Biochemist: The target is the Myb-like domain-containing protein from Rhizophagus irregularis: MENHQENTWPLYEEMLLFELVNEHGKKDWTLIASELAAKSFKKSSERTATNCKIKYDELFSNYYNPFIQQ

The starting nanobody, numbered sequentially along its chain: EVQLQASGGGLVQAGGSLRLSCAASGRTSFIVFMAWFRQAPGKEREFVTAIEWVDGITSYTDSVKGRFTISRDNAKNTVYLEMNSLKPEDTAVYYCATIEFGGRGPITDESAYAYWGQGTQVTVSS

The structures and binding outcomes we discuss are all computed predictions, not assay results.

Round 1 puts V54Y and D55N in the binder's CDR2 and G103V in CDR3. Which way does that push predicted binding?

Structural biologist: Downward, so the start remains our reference. The mutations add bulk and remove a negative charge, but neither design has a reliable pose, so contacts cannot explain the drop.

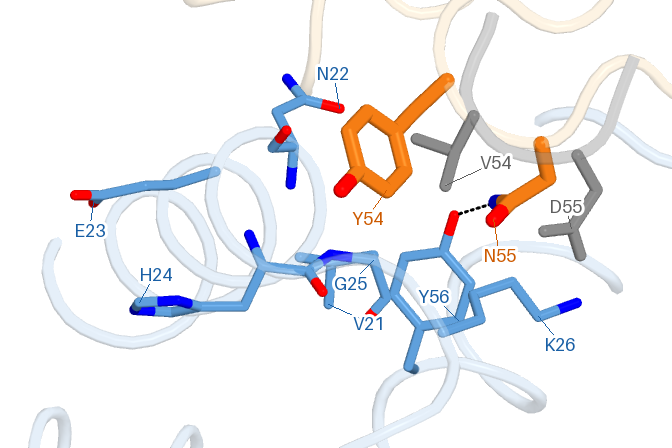
V54Y and D55N near target V21 through K26, with old side chains in gray, new ones in orange and target residues in blue. These views use one predicted model apiece and draw its polar contacts as dashes; only those that persist from model to model count as bonds in the text.

Biochemist: Round 2 combines V32F in CDR1 with I99Y, F101V and R104W in CDR3. True or false: variant and reference are predicted to bind about equally?

Structural biologist: False; the variant is predicted to bind worse and is dropped. Aromatic rings are added and removed, but with the pose still uncertain I cannot say which change matters.

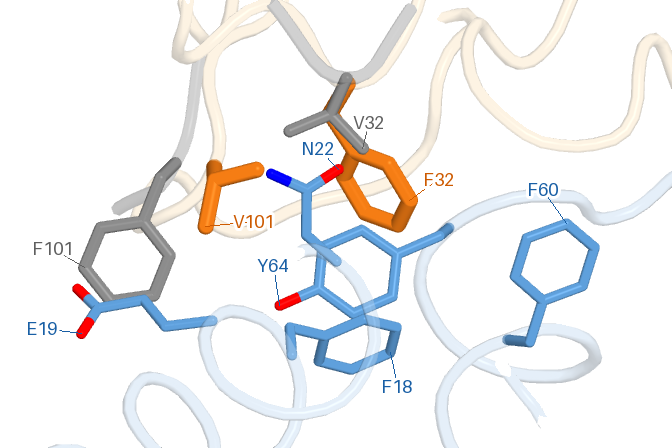
F101V and V32F with target F18, F60 and Y64, the old binder overlaid on the new pose.

Biochemist: After F30W in CDR1, round 3, is the binder expected to bind more or less avidly?

Structural biologist: Apparently neither, so the reference stands. The larger ring still leaves the binder without a dependable placement.

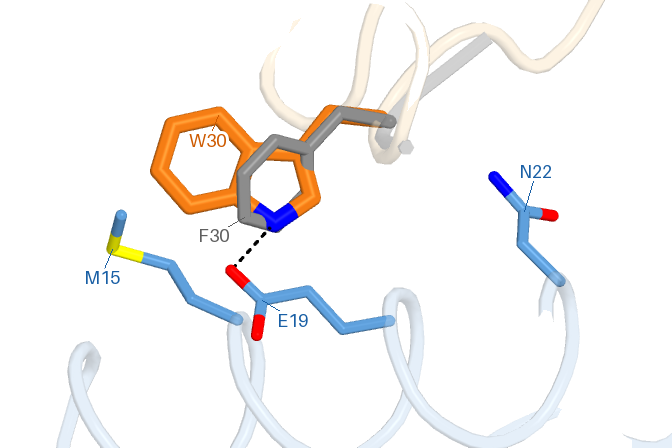
F30W with target M15, E19 and N22.

Biochemist: Round 4 is E100F in CDR3. In which direction does predicted binding move?

Structural biologist: Sharply upward, and this becomes the reference. A credible pose now appears, yet F100 only grazes target Y63, too little to explain the gain. Replacing a carboxylate with a hydrophobic ring may help the loop settle, an indirect effect.

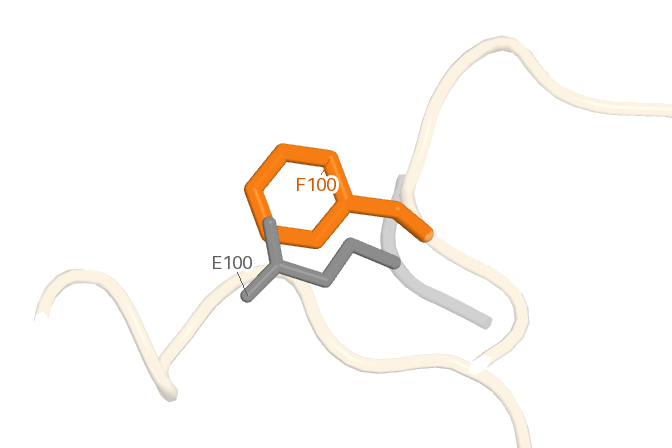
E100F, with no target residue close enough to draw.

Biochemist: Round 5 brings F30L, E52V in CDR2, and I107M and T108S in CDR3. Is it true that predicted binding stays about level?

Structural biologist: No, it improves, and we carry all four forward. L30 lies against target M15 and E19, as phenylalanine did. V52 gives up glutamate's salt bridge to target K26 but stays on F60, a plausible home for a nonpolar side chain. M107 trades a backbone hydrogen bond with target Y64 and packing on N65 for packing on Y64, while S108 lets go of F67.

Elsewhere, binder F47 and S59 also leave target F67, but CDR1 engages further: R27 pairs with target E19, the I31 backbone bonds to N22, and F33 meets Y64. No single mutation can take the credit.

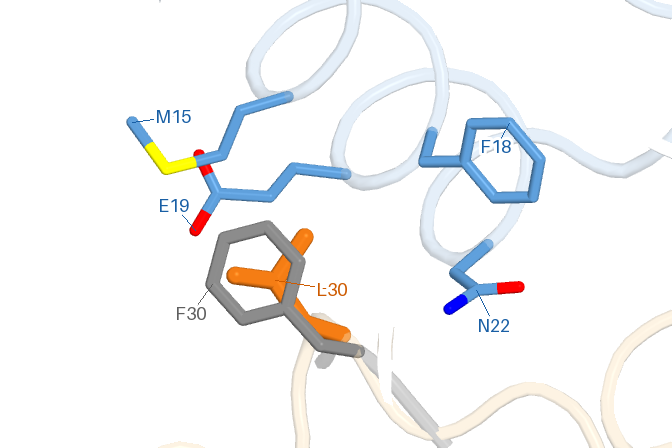
F30L with target M15, F18, E19 and N22.

Biochemist: With I99L, G102M and M107Y, all in CDR3, does round 6 look more or less avid?

Structural biologist: More avid, by prediction, making it the new reference. L99 packs against target Y64 where isoleucine met Y63. M102 exchanges glycine's backbone hydrogen bond to target Y63 for hydrophobic contact with L11. Y107 rests on target P66 instead of Y64, and aromatic rings generally stack well on proline.

Binder V32 and F33 leave target Y63, V32 reaches Y64, the F101 backbone bonds to Y64, and V54 meets G25. The gain may come from this collective refitting around target Y64.

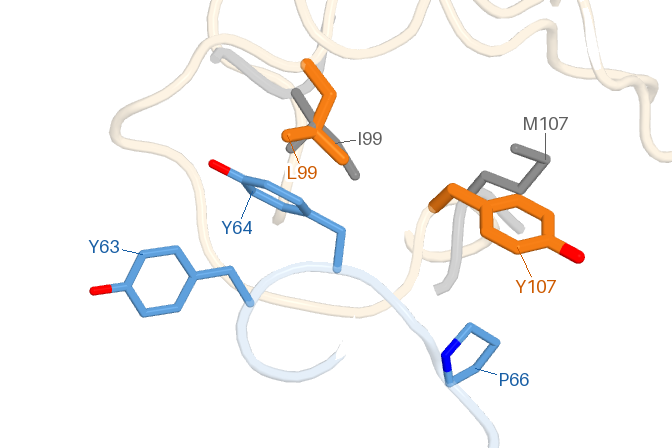
M107Y and I99L with target Y63, Y64 and P66.

Biochemist: Round 7 pairs T58P in CDR2 with D109R in CDR3. Where do they push predicted binding?

Structural biologist: Upward, and both join the reference. Neither position touches the target consistently, before or after, so contacts offer no explanation. Proline's stiffness or the charge reversal could act indirectly.

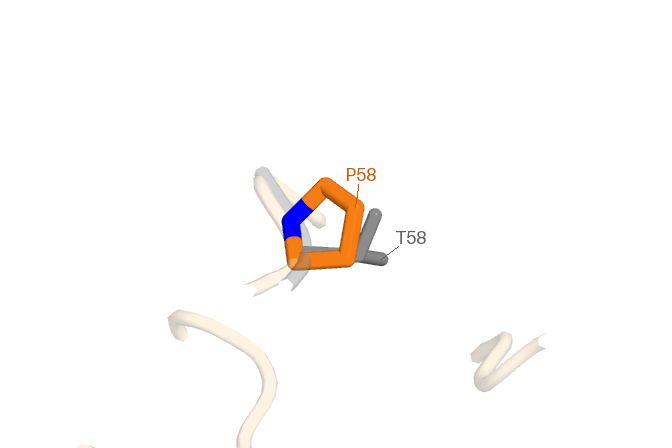
T58P, with no target residue within drawing range.

Biochemist: Round 8 is L30R, V32F and F101V. Suppose I claim that it and the reference are predicted to bind equally?

Structural biologist: False; the variant is predicted to bind far worse, and we discard it. R30 keeps leucine's contacts and adds a salt bridge to target E19. But binder F101 spanned target L11, E14, M15, F18 and Y63, with a backbone bond to Y64, and valine retains only M15 and F18. F32 stays on target F18 and F60 but loses Y64.

Binder S29 also loses its hydrogen bond to target E19, and R104 and G105 release Y63. I infer that a new salt bridge cannot offset so much lost contact.

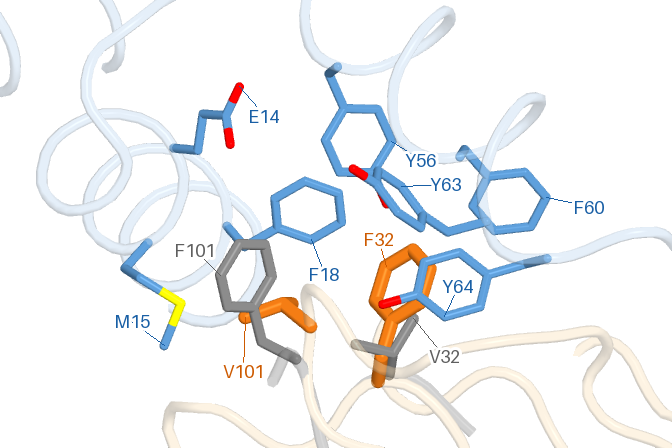
F101V and V32F with target E14, M15, F18, F60, Y63 and Y64.

Biochemist: Round 9 restores earlier residues through F100E, M102G and Y107M. More or less avid, by prediction?

Structural biologist: Less, so the reference holds. Position 100 only brushes target Y64 either way. G102 gains a backbone bond to target Y64 but gives up L11, while binder F101 loses its own bond to Y64. M107 keeps neither tyrosine's backbone bond with target Y64 nor its packing on P66. The lost packing is a plausible cause, though the three effects are inseparable.

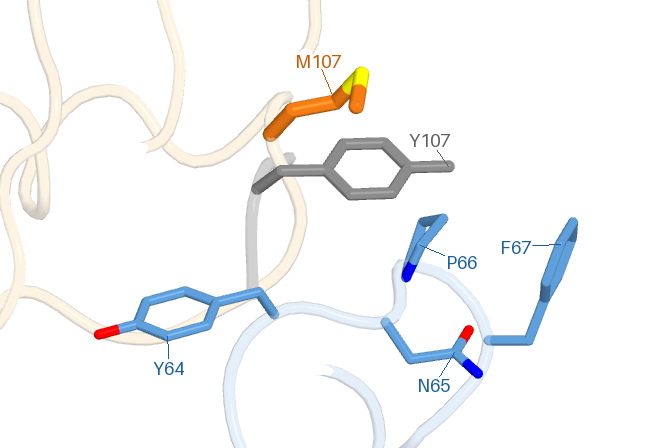
Y107M with target Y64, N65, P66 and F67.

Biochemist: In which direction does V32I, round 10, push modelled binding?

Structural biologist: Downward, and valine stays. Both side chains sit against target F18, F60 and Y64, so the contacts reveal no cause. Perhaps this aromatic cluster leaves little room for an extra carbon, which would also fit V32F appearing only in losing variants.

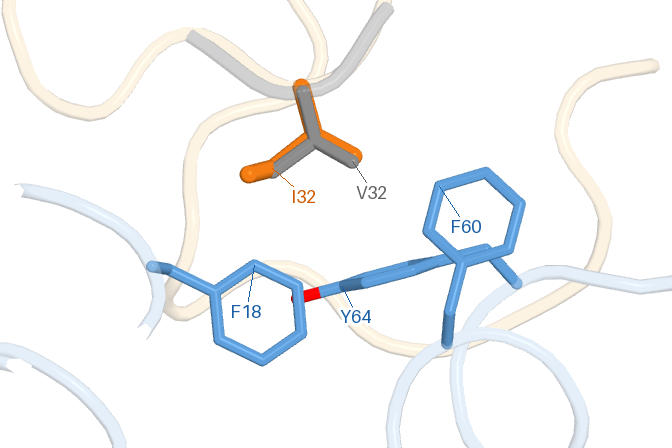
V32I with target F18, F60 and Y64.

Biochemist: Round 11 is S29N in CDR1. True or false: predicted binding is about equal to the reference's?

Structural biologist: True, and we keep serine. Either residue touches and hydrogen-bonds to target E19, and bonds through its backbone to N22. An amide can apparently stand in for the hydroxyl as a donor to that carboxylate.

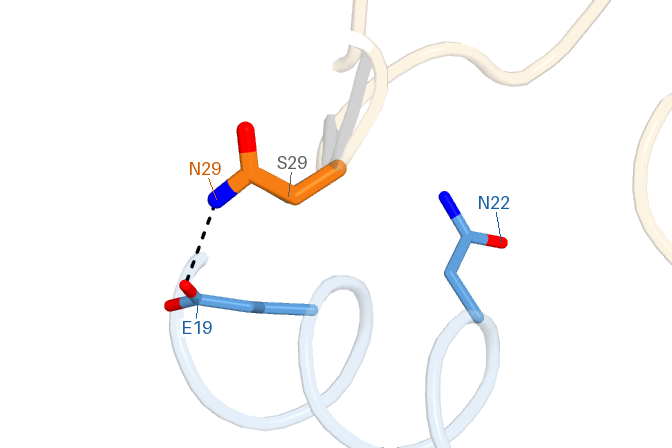
S29N with target E19 and N22.

Biochemist: After Y107H and S108L in round 12, is modelled binding more or less avid?

Structural biologist: Much less, so neither is kept. H107 preserves the backbone bond with target Y64 but no longer covers P66. L108 loses serine's faint touch on that proline. This suggests that the backbone bond is not enough and that a smaller, more polar ring substitutes poorly, although L108 may contribute.

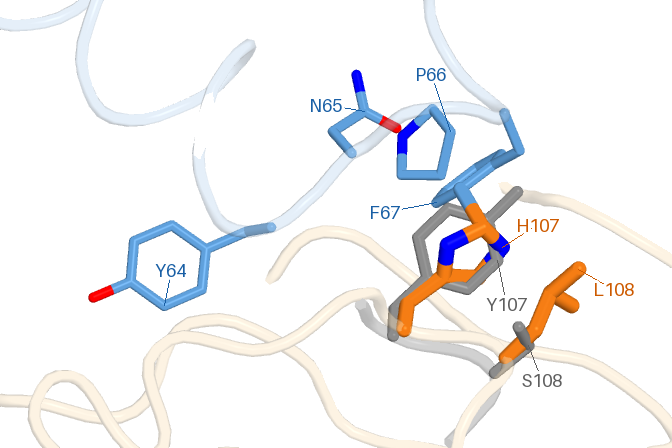
Y107H and S108L with target Y64 through F67.

Biochemist: Round 13 changes CDR3 with P106R and Y107I. Which way does predicted binding go?

Structural biologist: Down, leaving the reference in place. R106 keeps proline's contact with target P66 and adds N65. I107 leaves P66, packs on target Y63 and Y64, and switches its backbone bond from Y64 to Y63. Binder V32 and L99 switch likewise, and F101 loses its bond to Y64. The fit seems to slip by one tyrosine, perhaps because the loop loses both a rigid proline and an aromatic anchor.

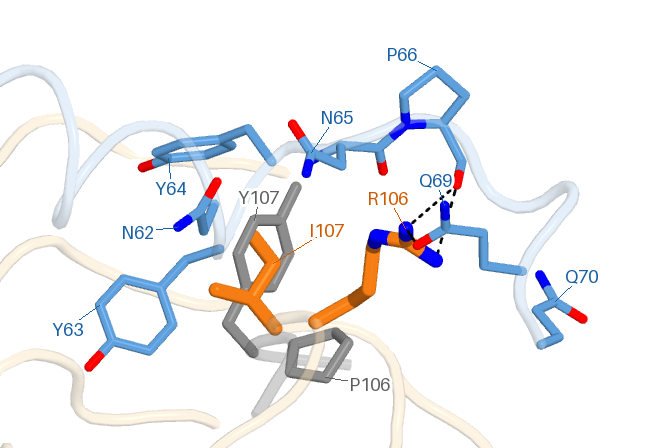
P106R and Y107I with target Y63, Y64, N65 and P66.

Biochemist: For round 14, with S29L, G105L and Y107T, does a claim of equal predicted binding hold?

Structural biologist: No; it is far worse in the prediction, the pose moves, and we drop it. L29 still touches target E19, but its side chain cannot hydrogen-bond. Binder G105 bonded backbone to backbone with target Y63, which leucine merely skims. T107 abandons target Y64 and P66 for a glancing contact with Q69.

Binder F101 loses its bond to target Y64, M102 leaves L11 and P106 leaves P66. New salt bridges, from binder R27 to target E19 and R104 to E14, apparently cannot compensate for a dislodged CDR3.

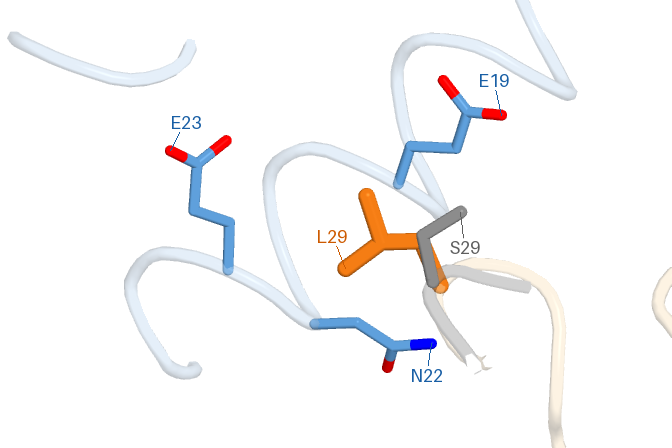
S29L with target E19, N22 and E23.

Biochemist: Round 15 is Y107N alone. Is the binder expected to be more or less avid?

Structural biologist: Far less, so tyrosine stays. N107 touches target Y63, having lost the packing on P66 and the backbone bond with Y64. The pose shifts: binder V32 and L99 leave target Y64, F33 leaves F60, and framework F37 and F47 meet F67. Since only one residue changes, this is the clearest sign that Y107 helps hold the whole arrangement.

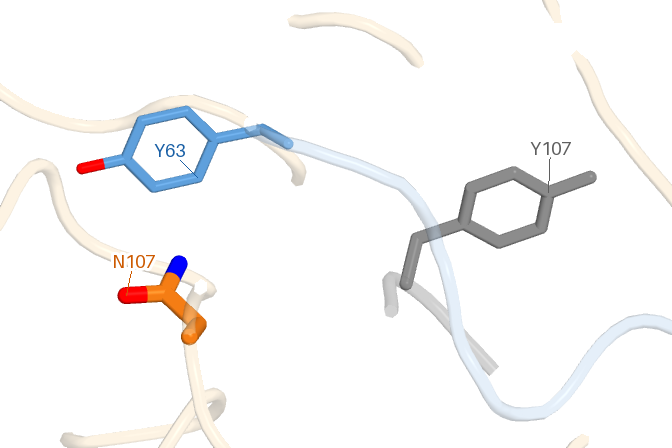
Y107N with target Y63, the old binder overlaid on the new pose.

Biochemist: Where do L30F and V52Y, round 16, send predicted binding?

Structural biologist: Steeply downward; the reference is unchanged. F30 meets target M15 and E19, just as leucine does. Y52 extends beyond valine's contact with target F60 to K26 and Y56, hydrogen-bonding to Y56. Binder V54 and R104 gain contacts too, but V32 comes off target F60. Tyrosine may crowd that spot, though I cannot separate its effect from F30's.

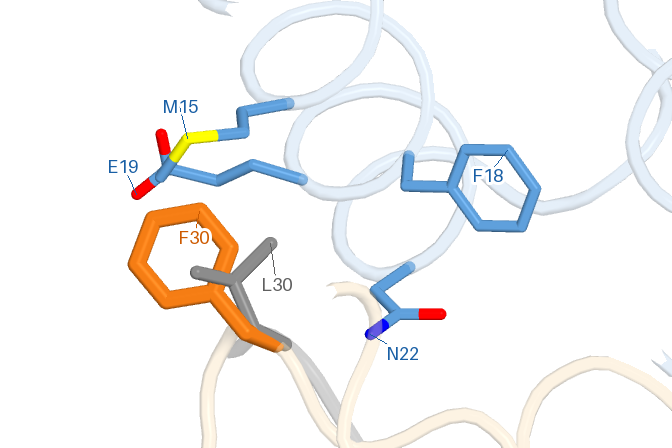
L30F with target M15, F18, E19 and N22.

Biochemist: Round 17 combines V54G and Y107T. True or false: about equal in predicted binding?

Structural biologist: False; it is predicted to bind far worse and is set aside. No trustworthy pose remains. In the reference, binder V54 lies on target V21, G25 and K26, and Y107 holds Y64 and P66. Trimming both probably removes support from separate parts of the interface at once.

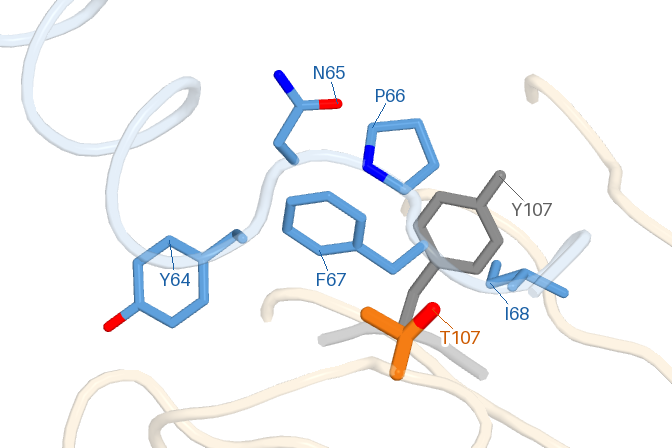
Y107T with target Y64 through I68.

Biochemist: After V54I and R104K in round 18, does the binder look more or less avid?

Structural biologist: Much less in the model, so both are dropped. I54 keeps valine's contacts and adds target N22, while K104 hardly reaches target Y63, which arginine packs against. Arginine's flat guanidinium may suit an aromatic ring better than lysine's amine, or isoleucine may be too bulky. These modest contact changes don't fully explain so large a fall.

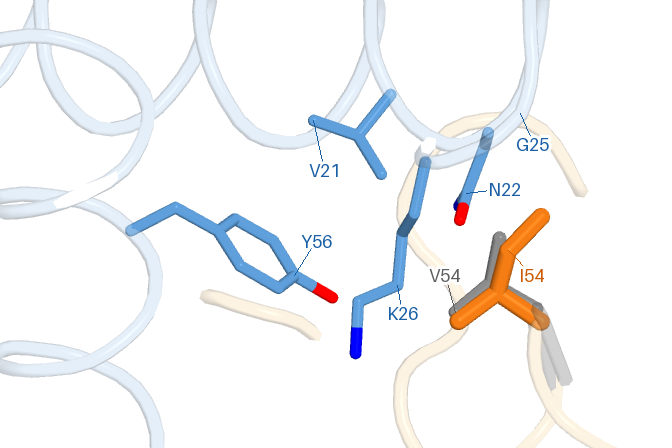
V54I with target V21, N22, G25 and K26.

Biochemist: Round 19 alters CDR1 with S29G, L30I, I31S and F33Y. In which direction is binding predicted to move?

Structural biologist: Far downward, and the reference stays. G29 loses serine's hold on target E19 and N22, and I30 keeps E19 but loses M15. S31 retains the backbone bond to target N22. Y33 still packs on target F60 and Y64, and adds a hydrogen bond to the Y64 backbone. Binder R104 gains polar links to target E14 and Y63. Those gains seemingly cannot replace the grip lost along the helix carrying target M15 and E19.

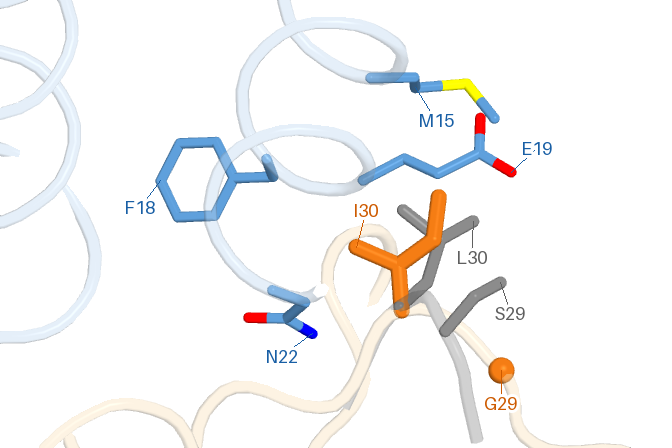
L30I and S29G with target M15, F18, E19 and N22.

Biochemist: Which design comes out best overall?

Structural biologist: The one from round 7, carrying F30L, E52V, T58P, I99L, E100F, G102M, I107Y, T108S and D109R. It has a confidently modelled interface and is predicted to bind far better than the start.

Its sequence: EVQLQASGGGLVQAGGSLRLSCAASGRTSLIVFMAWFRQAPGKEREFVTAIVWVDGIPSYTDSVKGRFTISRDNAKNTVYLEMNSLKPEDTAVYYCATLFFMGRGPYSRESAYAYWGQGTQVTVSS

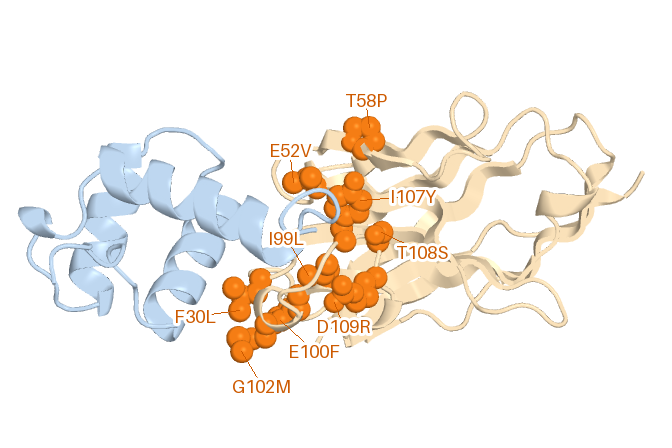
The whole final complex, with the target pale blue, the binder pale orange and side chains that differ from the start as orange spheres.

Biochemist: So what does this target want from a binder?

Structural biologist: The predictions favor close hydrophobic packing on its helical face around F18, F60, Y63 and Y64. The binder supplies a compact valine at 32, a broad aromatic ring at 101, and support from F33, V52 and L99. Binder L30 covers target M15, M102 reaches L11, and V54 rests on V21, G25 and K26. Tyrosine at 107 is favored for covering target P66 while its backbone bonds to Y64, with G105 and R104 holding Y63.

At the polar edges, the models favor serine or asparagine at binder position 29 for target E19, and the best design pairs D55 with target K26. They also favor phenylalanine over glutamate at 100, despite its minimal contact.

They argue against enlarging 32 or replacing Y107 with a small polar residue and, less certainly because those mutations come in groups, against shrinking 101 or adding bulk at 52 and 105. Extra salt bridges and hydrogen bonds repeatedly fail to rescue predicted binding when the central packing is disturbed.